Changing an antibody against a DjlA-type domain

The target was a protein from Gammaproteobacteria that contains the N-terminal domain of the co-chaperone DjlA. The site was a mostly helical surface, rich in glutamate and aspartate, with a small hydrophobic patch beside the acidic stretch. The binder was an antibody Fv, made of a VH and a VL chain. All structures here were modeled and every effect on binding was predicted, not measured.

Target sequence: MGLFTVSKAPSSSDSFTKQEAFLGIALATSAVDGTIDESEAKGIFAYLLQMRMFDGYTDRQMSDIFKKLVTVLENEGVGGLVAIAKSSLPSEVWETAFACAVDIALADGVIEDSEKALLEELQEVLEVSDEIGAKILEVILIKNSG

Starting antibody: VH: QVQLQESGPGLVKPSETLSLTCTVSGFSVNKYILHWVRQAPGKGLEWLGVIYILGTRRYNTPFTSRLTISVDTSKNQFSLKLSSVTAADTAVYYCARSSDYYFDHWGQGTLVTVSS VL: EIVLTQSPDFQSVTPKEKVTITCRASQSVGSELHWYQQKPDQSPKLLIKHASTLESGIPSRFSGSGSGTDFTLTINSLEAEDAATYYCQQYYPRLWTFGQGTKLEIK

Folding the sequences together gives this model.
Amino acid sequence: MGLFTVSKAPSSSDSFTKQEAFLGIALATSAVDGTIDESEAKGIFAYLLQMRMFDGYTDRQMSDIFKKLVTVLENEGVGGLVAIAKSSLPSEVWETAFACAVDIALADGVIEDSEKALLEELQEVLEVSDEIGAKILEVILIKNSG
Amino acid sequence: QVQLQESGPGLVKPSETLSLTCTVSGFSVNKYILHWVRQAPGKGLEWLGVIYILGTRRYNTPFTSRLTISVDTSKNQFSLKLSSVTAADTAVYYCARSSDYYFDHWGQGTLVTVSS
Amino acid sequence: EIVLTQSPDFQSVTPKEKVTITCRASQSVGSELHWYQQKPDQSPKLLIKHASTLESGIPSRFSGSGSGTDFTLTINSLEAEDAATYYCQQYYPRLWTFGQGTKLEIK
């Protein structure tokens, strides 16, 4: 099969909205296995629904987005999911998406070596400078120290 | 148990492309940061490049125009292609895995000789 | 790019002696400096991670110290099996580099 015989180019029905892209990136550390448990994702929904960009969104809408993301994850892997999501996000929220991914990964107080490596790569993919990335990590570690 | 194993031709002609495969077991290639490192006979270790979990690639500066690292998740393998080789590319080639910014597992290495 | 310079390049040593190998970084790497042992015809093996943390299974005669730019690997009471080449390695910033190596031979 030729490299460019993609069964279909992304369409508007297959492309990510800003919210879909953001959720995909926020879930990236949980998605590294190529699967995400929906019950685990629901805690993340509650966290994200507090954000202004999700004003007016319901748990059902988040679950519908999650199902779309799982399909993309199965087809493209976590690397493909993140690449599609980043291309669909305005550059103004790349740092925001990274901060949420860090916060979610550090919520347990324990970070595995593979999660640390993934966050470092995500910083690069989202074009977050080392200066800003270090500030984000520092602030979130301060937030979680209580 | 974690294992990495290099395979590929031991002899490559000058100006051709050196191509190696690392087959891994005990872990999934898409969950770890994976590297190629080489060592010319009697010389030190030289880091060539890396592929990260999401597919980001980074190559050591002298190799940016010649080196390609890729992953085949279905075969649990990753590979090296080094184009336009010369005798200076004769070395033992290692694949390796890193966690937390150090190399925790290495393949046994494979000697590649670049000779007419 | 951070350059790691090891000293000495080569040392001939006697069993039971204390051996010290240094690694100097061209810029601060904090404590993110790691040490490897490579015996002839073998792959490198991790000895010390994060400047001073001994890897599991490595004999306690090996120790590491230092931070910033100056790092030391110490072998207390050298054994014949420690004849090898030793490398330091760092990652910051996102570029993996090795020192040039220090070869130890037994007299």

Numbering runs sequentially along each chain and follows no antibody scheme. Antibody residues are marked VH or VL, and unmarked residues belong to the target.

In the starting design, the first lead, VH Leu54 in CDR-H2 lay against the patch formed by Val78, Gly79, Val82, Leu118 and Leu122. The backbone from VH Ile53 through VH Thr56 hydrogen-bonded to Glu121, while CDR-H1, CDR-H3 and CDR-L3 reached other acidic residues. A script chose the changes and applied each set to the current lead.

The first variant changed VH Tyr101 to Trp in CDR-H3 and VL Trp96 to Tyr in CDR-L3. It was a far poorer predicted binder. VH Tyr101 had rested against Lys116 and Glu120, whereas VL Trp96 had no consistent contact with the target. The variant could not be placed reliably, so its new contacts were unknown. The larger ring may have crowded the helix, or the VL change may have disturbed how the loops supported each other.

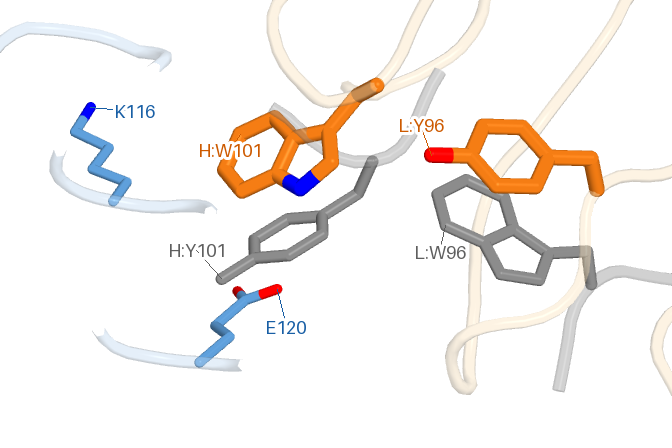
VH Tyr101 to Trp and VL Trp96 to Tyr with Lys116 and Glu120, showing old side chains in gray, new ones in orange and target residues in blue. The close-ups each come from a single predicted structure, whose polar contacts are dashed; the text goes by what most predictions agree on, which may be fewer bonds.

Next came VH Ser99 to Lys in CDR-H3 with VL Arg94 to Asn in CDR-L3, and predicted affinity decreased sharply. The serine had sat against Asp113, and the arginine had formed a salt bridge with Asp130. Lysine near an aspartate looks attractive, but it needs much more room than serine, and neutral asparagine cannot replace an ion pair. No dependable complex emerged to show which mattered.

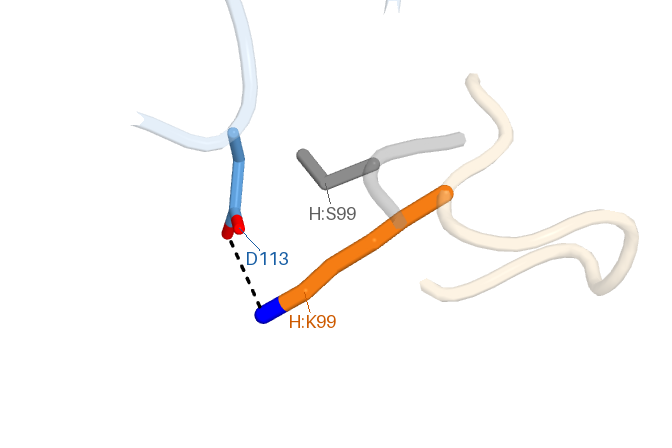
VH Ser99 to Lys beside target Asp113.

Changing VH Lys31 to Phe in CDR-H1 and VH Leu54 to Lys was predicted to be very harmful. The first change removed the partner of Asp33 in a salt bridge, and the second put a charge where leucine had covered the hydrophobic patch. Burying lysine among valines and leucines is usually costly, although the variant's position was too uncertain to confirm that explanation.

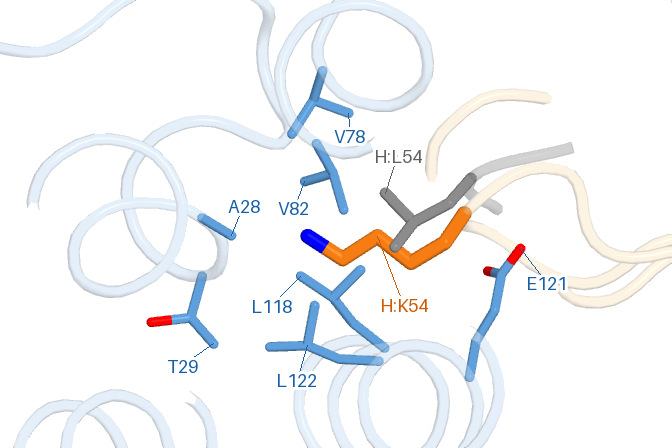
VH Leu54 to Lys, overlaid on the earlier pose, with target Val78, Val82, Leu118 and Leu122.

A variant with VH Tyr101 to Pro and VL Arg94 to Leu was a much poorer predicted binder. It gave up both the ring that lay along Lys116 and Glu120 and the charge that paired with Asp130. Proline also restricts the backbone and may have reshaped CDR-H3. The modeling found no convincing way for it to dock.

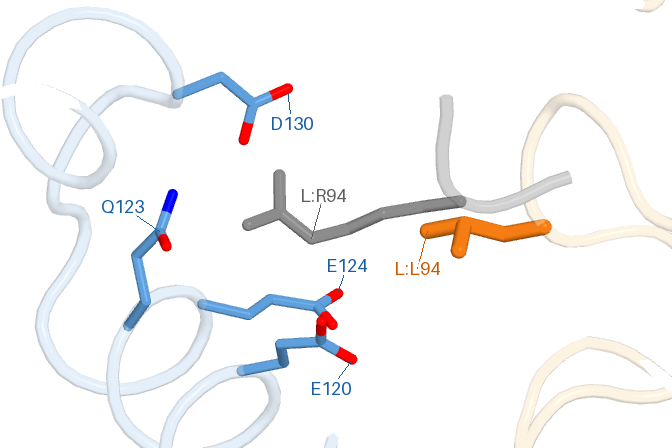
VL Arg94 to Leu near target Glu120, Gln123, Glu124 and Asp130.

With VH Leu54 to Tyr and VL Arg94 to Gly, predicted affinity decreased steeply, and the starting design remained the current lead. No trustworthy binding mode was found. Tyrosine may have been too bulky for the patch that held leucine, while glycine removed the salt bridge to Asp130 and may have loosened CDR-L3.

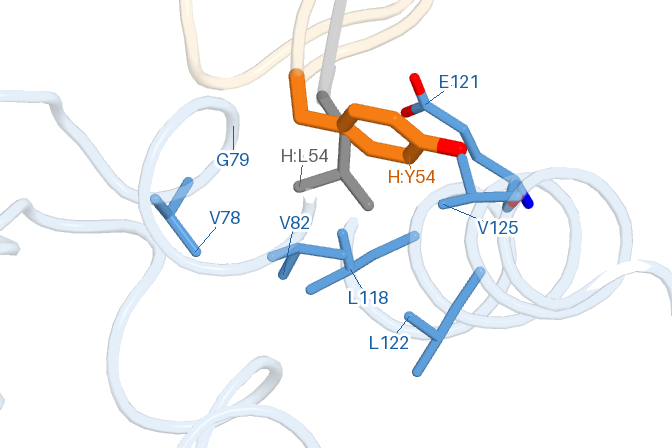
VH Leu54 to Tyr, overlaid on the earlier pose, with target Val78, Val82, Leu118 and Glu121.

The next variant changed VH Asn30 to Ser in CDR-H1 and VL Tyr91 to Arg in CDR-L3. It was a far better predicted binder and became the current lead, carrying both changes forward. VL Tyr91 had leaned on Glu120 and hydrogen-bonded to it, whereas the arginine formed salt bridges with Glu124 and Asp130. A long, positive side chain suits such a cluster of carboxylates. VH Asn30 had only grazed Val32 and the serine made no lasting contact, so arginine was the likelier contributor, though it was not tested alone.

The antibody also shifted on the target. VH Lys31 met Ser114 and VH Tyr32 hydrogen-bonded to Asp113, while VH Leu54 left Leu122. VH Ser99 and VH Asp100 moved away from Asp113, the latter possibly easing repulsion between negative charges.

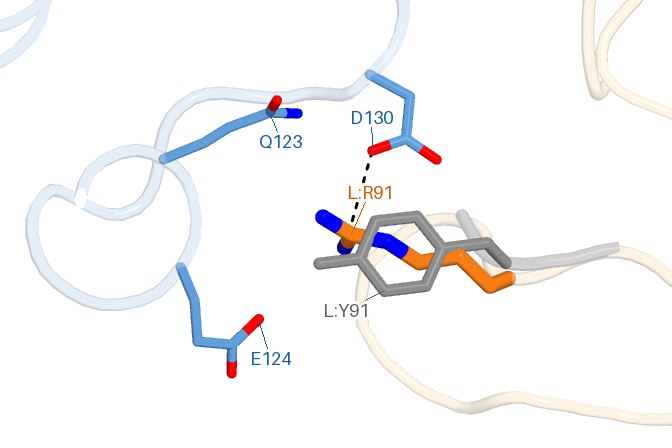
VL Tyr91 to Arg with target Gln123, Glu124 and Asp130, the earlier binder overlaid on the variant's pose.

In CDR-H2, VH Tyr52 to Arg with VH Ile53 to His was predicted to be very harmful. The tyrosine had lain across Glu120, Glu121 and Glu124, and the isoleucine against Ala117 and Leu118. The replacements could not be located with any certainty. Both are more polar, so the loop may have lost a close fit that added positive charge could not make up for.

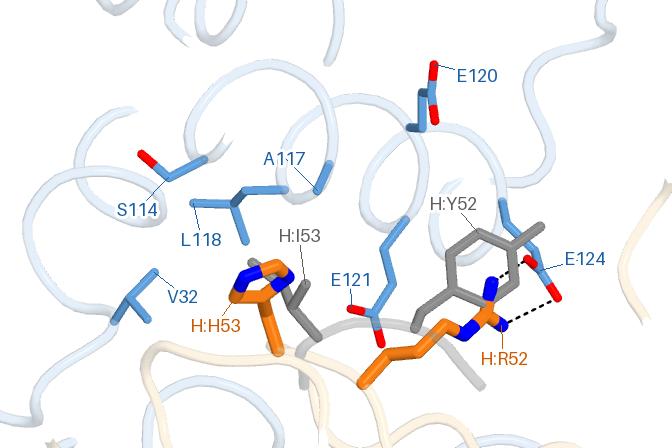
VH Tyr52 to Arg and VH Ile53 to His with target Ala117, Leu118, Glu120, Glu121 and Glu124.

When VH Leu54 to Ile was paired with VL Pro93 to Arg in CDR-L3, predicted affinity increased, and both changes passed into the current lead. Isoleucine touched the same residues as leucine (Val78, Gly79, Val82, Leu118 and Glu121) and kept the backbone hydrogen bond to Glu121. The arginine, like the proline, only brushed Asp130. The contacts therefore did not explain the gain. A subtly better shape or extra positive charge near an acidic surface could have contributed.

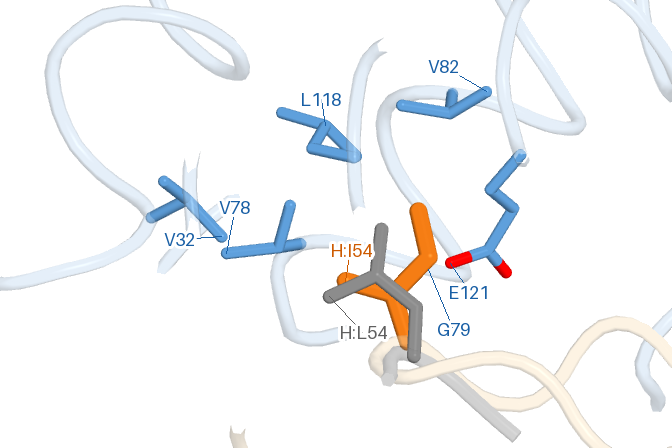
VH Leu54 to Ile with target Val78, Gly79, Val82, Leu118 and Glu121.

Changing VH Tyr52 to Trp and VL Arg94 to Ile gave a far poorer predicted binder. Tryptophan still lay against Glu121 and Glu124 but no longer reached Glu120. VL Arg94, which in the current lead paired with Glu124, gave way to a side chain with no stable target contact. Losing that salt bridge plausibly hurt, as may the altered fit of the ring.

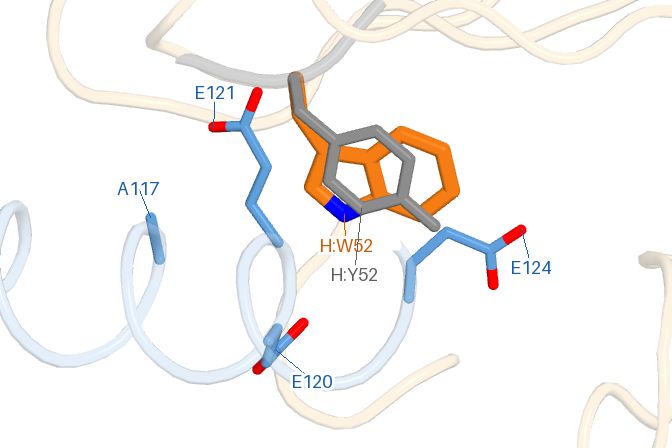
VH Tyr52 to Trp with target Ala117, Glu120, Glu121 and Glu124.

Another variant combined VH Tyr52 to Gly with VH Ile54 to Leu. Predicted affinity decreased greatly. Where tyrosine had spanned the glutamates, glycine scarcely reached Glu121. Leucine stayed on the patch, trading Gly79 for Leu122. The antibody shifted, gaining a salt bridge from VL Arg91 to Glu120 but losing packing at Asp113 and Val125 and bringing VH Asp100 close to Asp113 again. Since leucine had served in earlier leads, the missing ring was the stronger suspect.

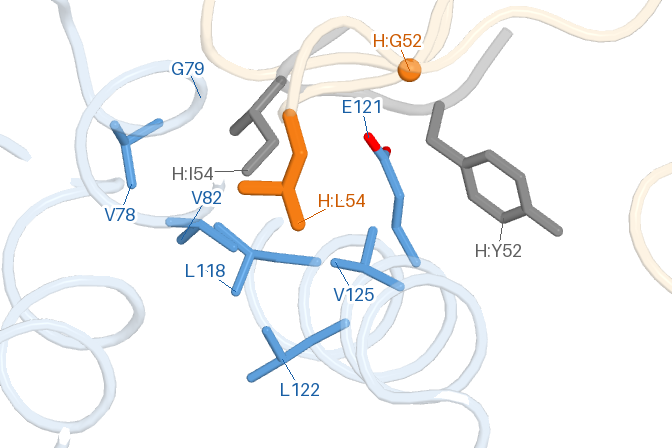
VH Tyr52 to Gly and VH Ile54 to Leu with target Val78, Val82, Leu118, Glu121 and Leu122.

VH Ile33 to Gly in CDR-H1, together with VH Arg57 to Lys in CDR-H2, was predicted to be strongly harmful. Isoleucine had pressed against Ala117 and Glu120, which glycine hardly touched. The other change conserved charge and went from no regular contact to a glancing one with Glu124. CDR-H3 rearranged its hydrogen bonds to Glu120, but this apparently did not offset the lost packing.

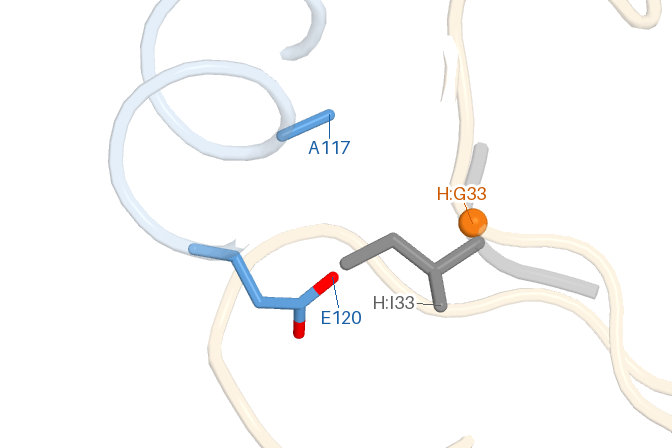
VH Ile33 to Gly with target Ala117 and Glu120.

The pair VH Ile54 to Leu and VL Arg91 to Tyr restored two starting residues and made a much poorer predicted binder. Leucine kept the patch contacts and added Leu122. Tyrosine exchanged the salt bridges with Glu124 and Asp130 for a hydrogen bond to Glu120, and the antibody shifted, bringing CDR-H1 against Val32 and Asp33. VH Ser30 was still present, which strengthened the case for VL Arg91 without isolating it.

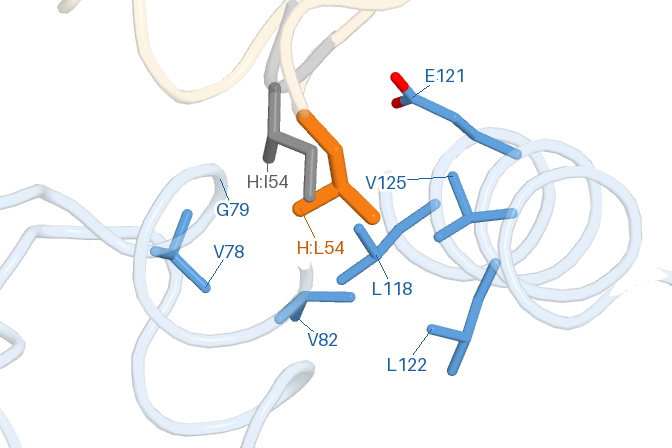
VH Ile54 to Leu with target Val78, Gly79, Val82, Leu118 and Leu122.

With VH Gly55 to Glu and VH Thr56 to Glu in CDR-H2, predicted affinity decreased sharply. Both original residues had hydrogen-bonded to Glu121 through the backbone, and threonine through its side chain too. Those bonds disappeared, leaving VH Glu55 just skimming Glu121 and VH Glu56 in faint contact with Phe4 and Val125. The new carboxylates probably repelled the very glutamate this loop had held.

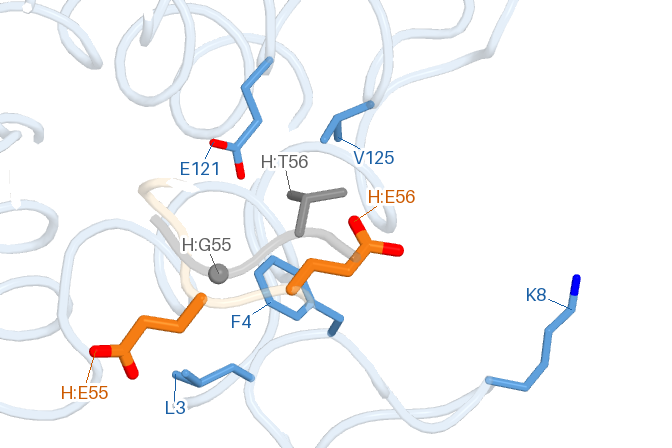
VH Gly55 to Glu and VH Thr56 to Glu with target Phe4, Glu121 and Val125.

In CDR-H3, VH Asp100 to Leu with VH Tyr101 to Phe was predicted to be very harmful. In the current lead, the aspartate made a backbone hydrogen bond to Glu120 despite their like charges, and the tyrosine lay on Glu120 and hydrogen-bonded to Gln123. The variant had no reliable placement. Any relief from removing the negative charge may have been outweighed by the missing hydroxyl or an altered loop shape.

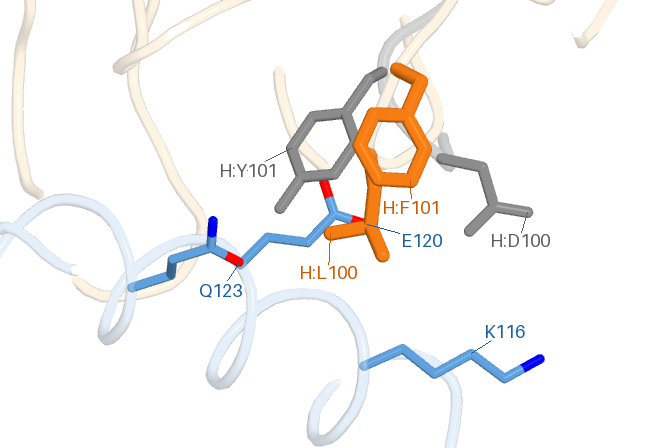
VH Asp100 to Leu and VH Tyr101 to Phe, overlaid on the earlier pose, with target Lys116, Glu120 and Gln123.

A variant carrying VH Lys31 to Ile and VH Gly55 to Asp was a far poorer predicted binder. Lysine had rested on Ser114, and the glycine backbone had bonded to Glu121. The new complex was too uncertain to read, but both changes made the antibody more negative against an acidic site. Glycine may also have allowed a turn that other residues make less easily.

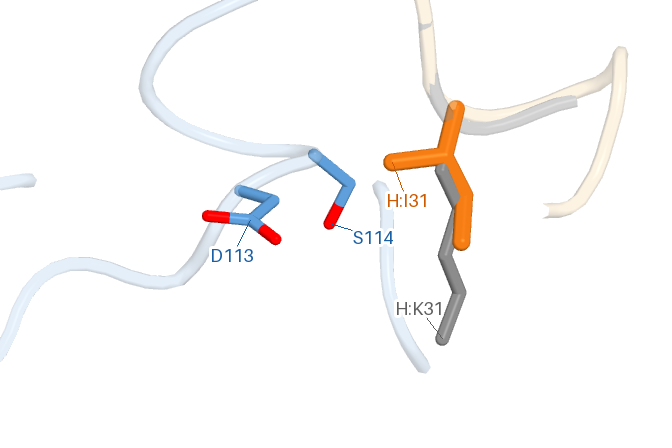
VH Lys31 to Ile, overlaid on the earlier pose, with target Asp113 and Ser114.

After VH Ile54 to Thr and VL Tyr92 to Leu in CDR-L3, predicted affinity decreased. Threonine added a hydrogen bond to Glu121 but no longer reached Val82 or Leu118. Nearby, VH Gly55 lost its bond to Glu121 and VH Tyr52 its contact with Glu120. VL Leu92 lay against Asp130 as the tyrosine had, so thinner coverage of the hydrophobic patch seemed the likelier cause.

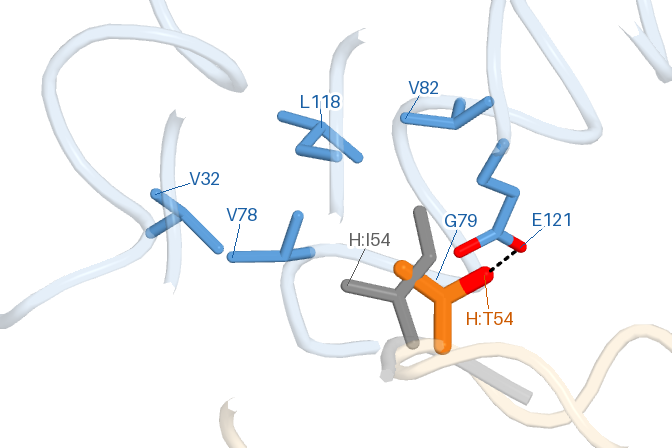
VH Ile54 to Thr with target Val78, Gly79, Val82, Leu118 and Glu121.

Changing VH Lys31 to Gln and VH Ile53 to Val was predicted to be harmful. Glutamine kept the contact with Ser114 but lacked the positive charge. Valine retained Ala117, Leu118 and the backbone bond to Glu121 while falling short of Ser114, and VH Tyr52 slipped off Glu120. Either reduced charge or looser packing could have accounted for the decline.

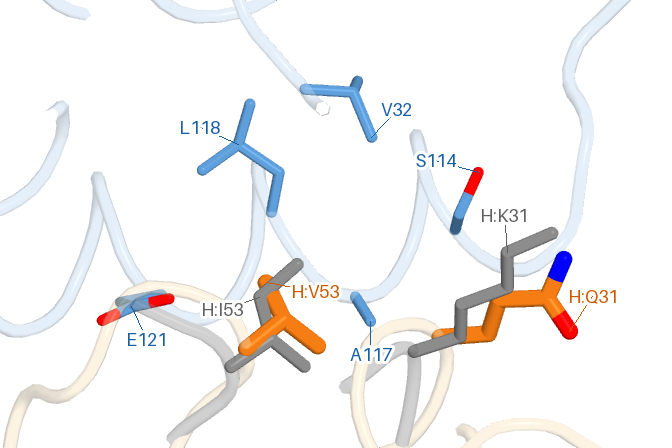
VH Lys31 to Gln and VH Ile53 to Val with target Ser114, Ala117, Leu118 and Glu121.

The best design overall carried VH Asn30 to Ser, VH Leu54 to Ile, VL Tyr91 to Arg and VL Pro93 to Arg. It was a far better predicted binder than the start, and its interface was modeled with confidence.

Final antibody: VH: QVQLQESGPGLVKPSETLSLTCTVSGFSVSKYILHWVRQAPGKGLEWLGVIYIIGTRRYNTPFTSRLTISVDTSKNQFSLKLSSVTAADTAVYYCARSSDYYFDHWGQGTLVTVSS VL: EIVLTQSPDFQSVTPKEKVTITCRASQSVGSELHWYQQKPDQSPKLLIKHASTLESGIPSRFSGSGSGTDFTLTINSLEAEDAATYYCQQRYRRLWTFGQGTKLEIK

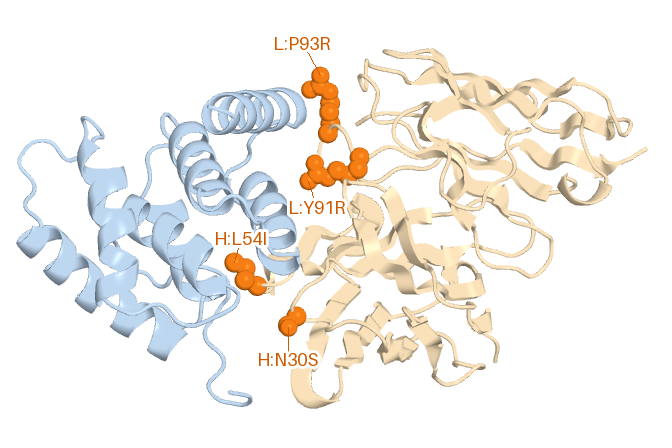
The whole final complex, with the target in pale blue, the antibody in pale orange and side chains that differ from the start as orange spheres.

Because changes always came in pairs, the preferences at single positions remain inferences. The predictions favored a closely fitted CDR-H2: VH Tyr52 across the glutamates, aliphatic VH Ile53 and VH Ile54 on the hydrophobic surface around Leu118, and VH Gly55 and VH Thr56 holding Glu121 with hydrogen bonds. VH Ile33 and VH Tyr101 added packing around Glu120, and VH Tyr32 bonded to Asp113. Toward Glu124 and Asp130, the predictions favored long, positive side chains, with VL Arg91, VL Arg94 and VH Arg58 supplying the salt bridges.

They disfavored variants that put acidic residues beside Glu121, placed a polar, charged or aromatic side chain at VH position 54, cut packing residues down to glycine, or replaced VH Tyr52, VH Tyr101, VL Arg91 or VL Arg94. Added positive charge was not enough by itself: the best predicted binder brought it to the acidic cluster while keeping the hydrophobic patch covered and the grip on Glu121 intact.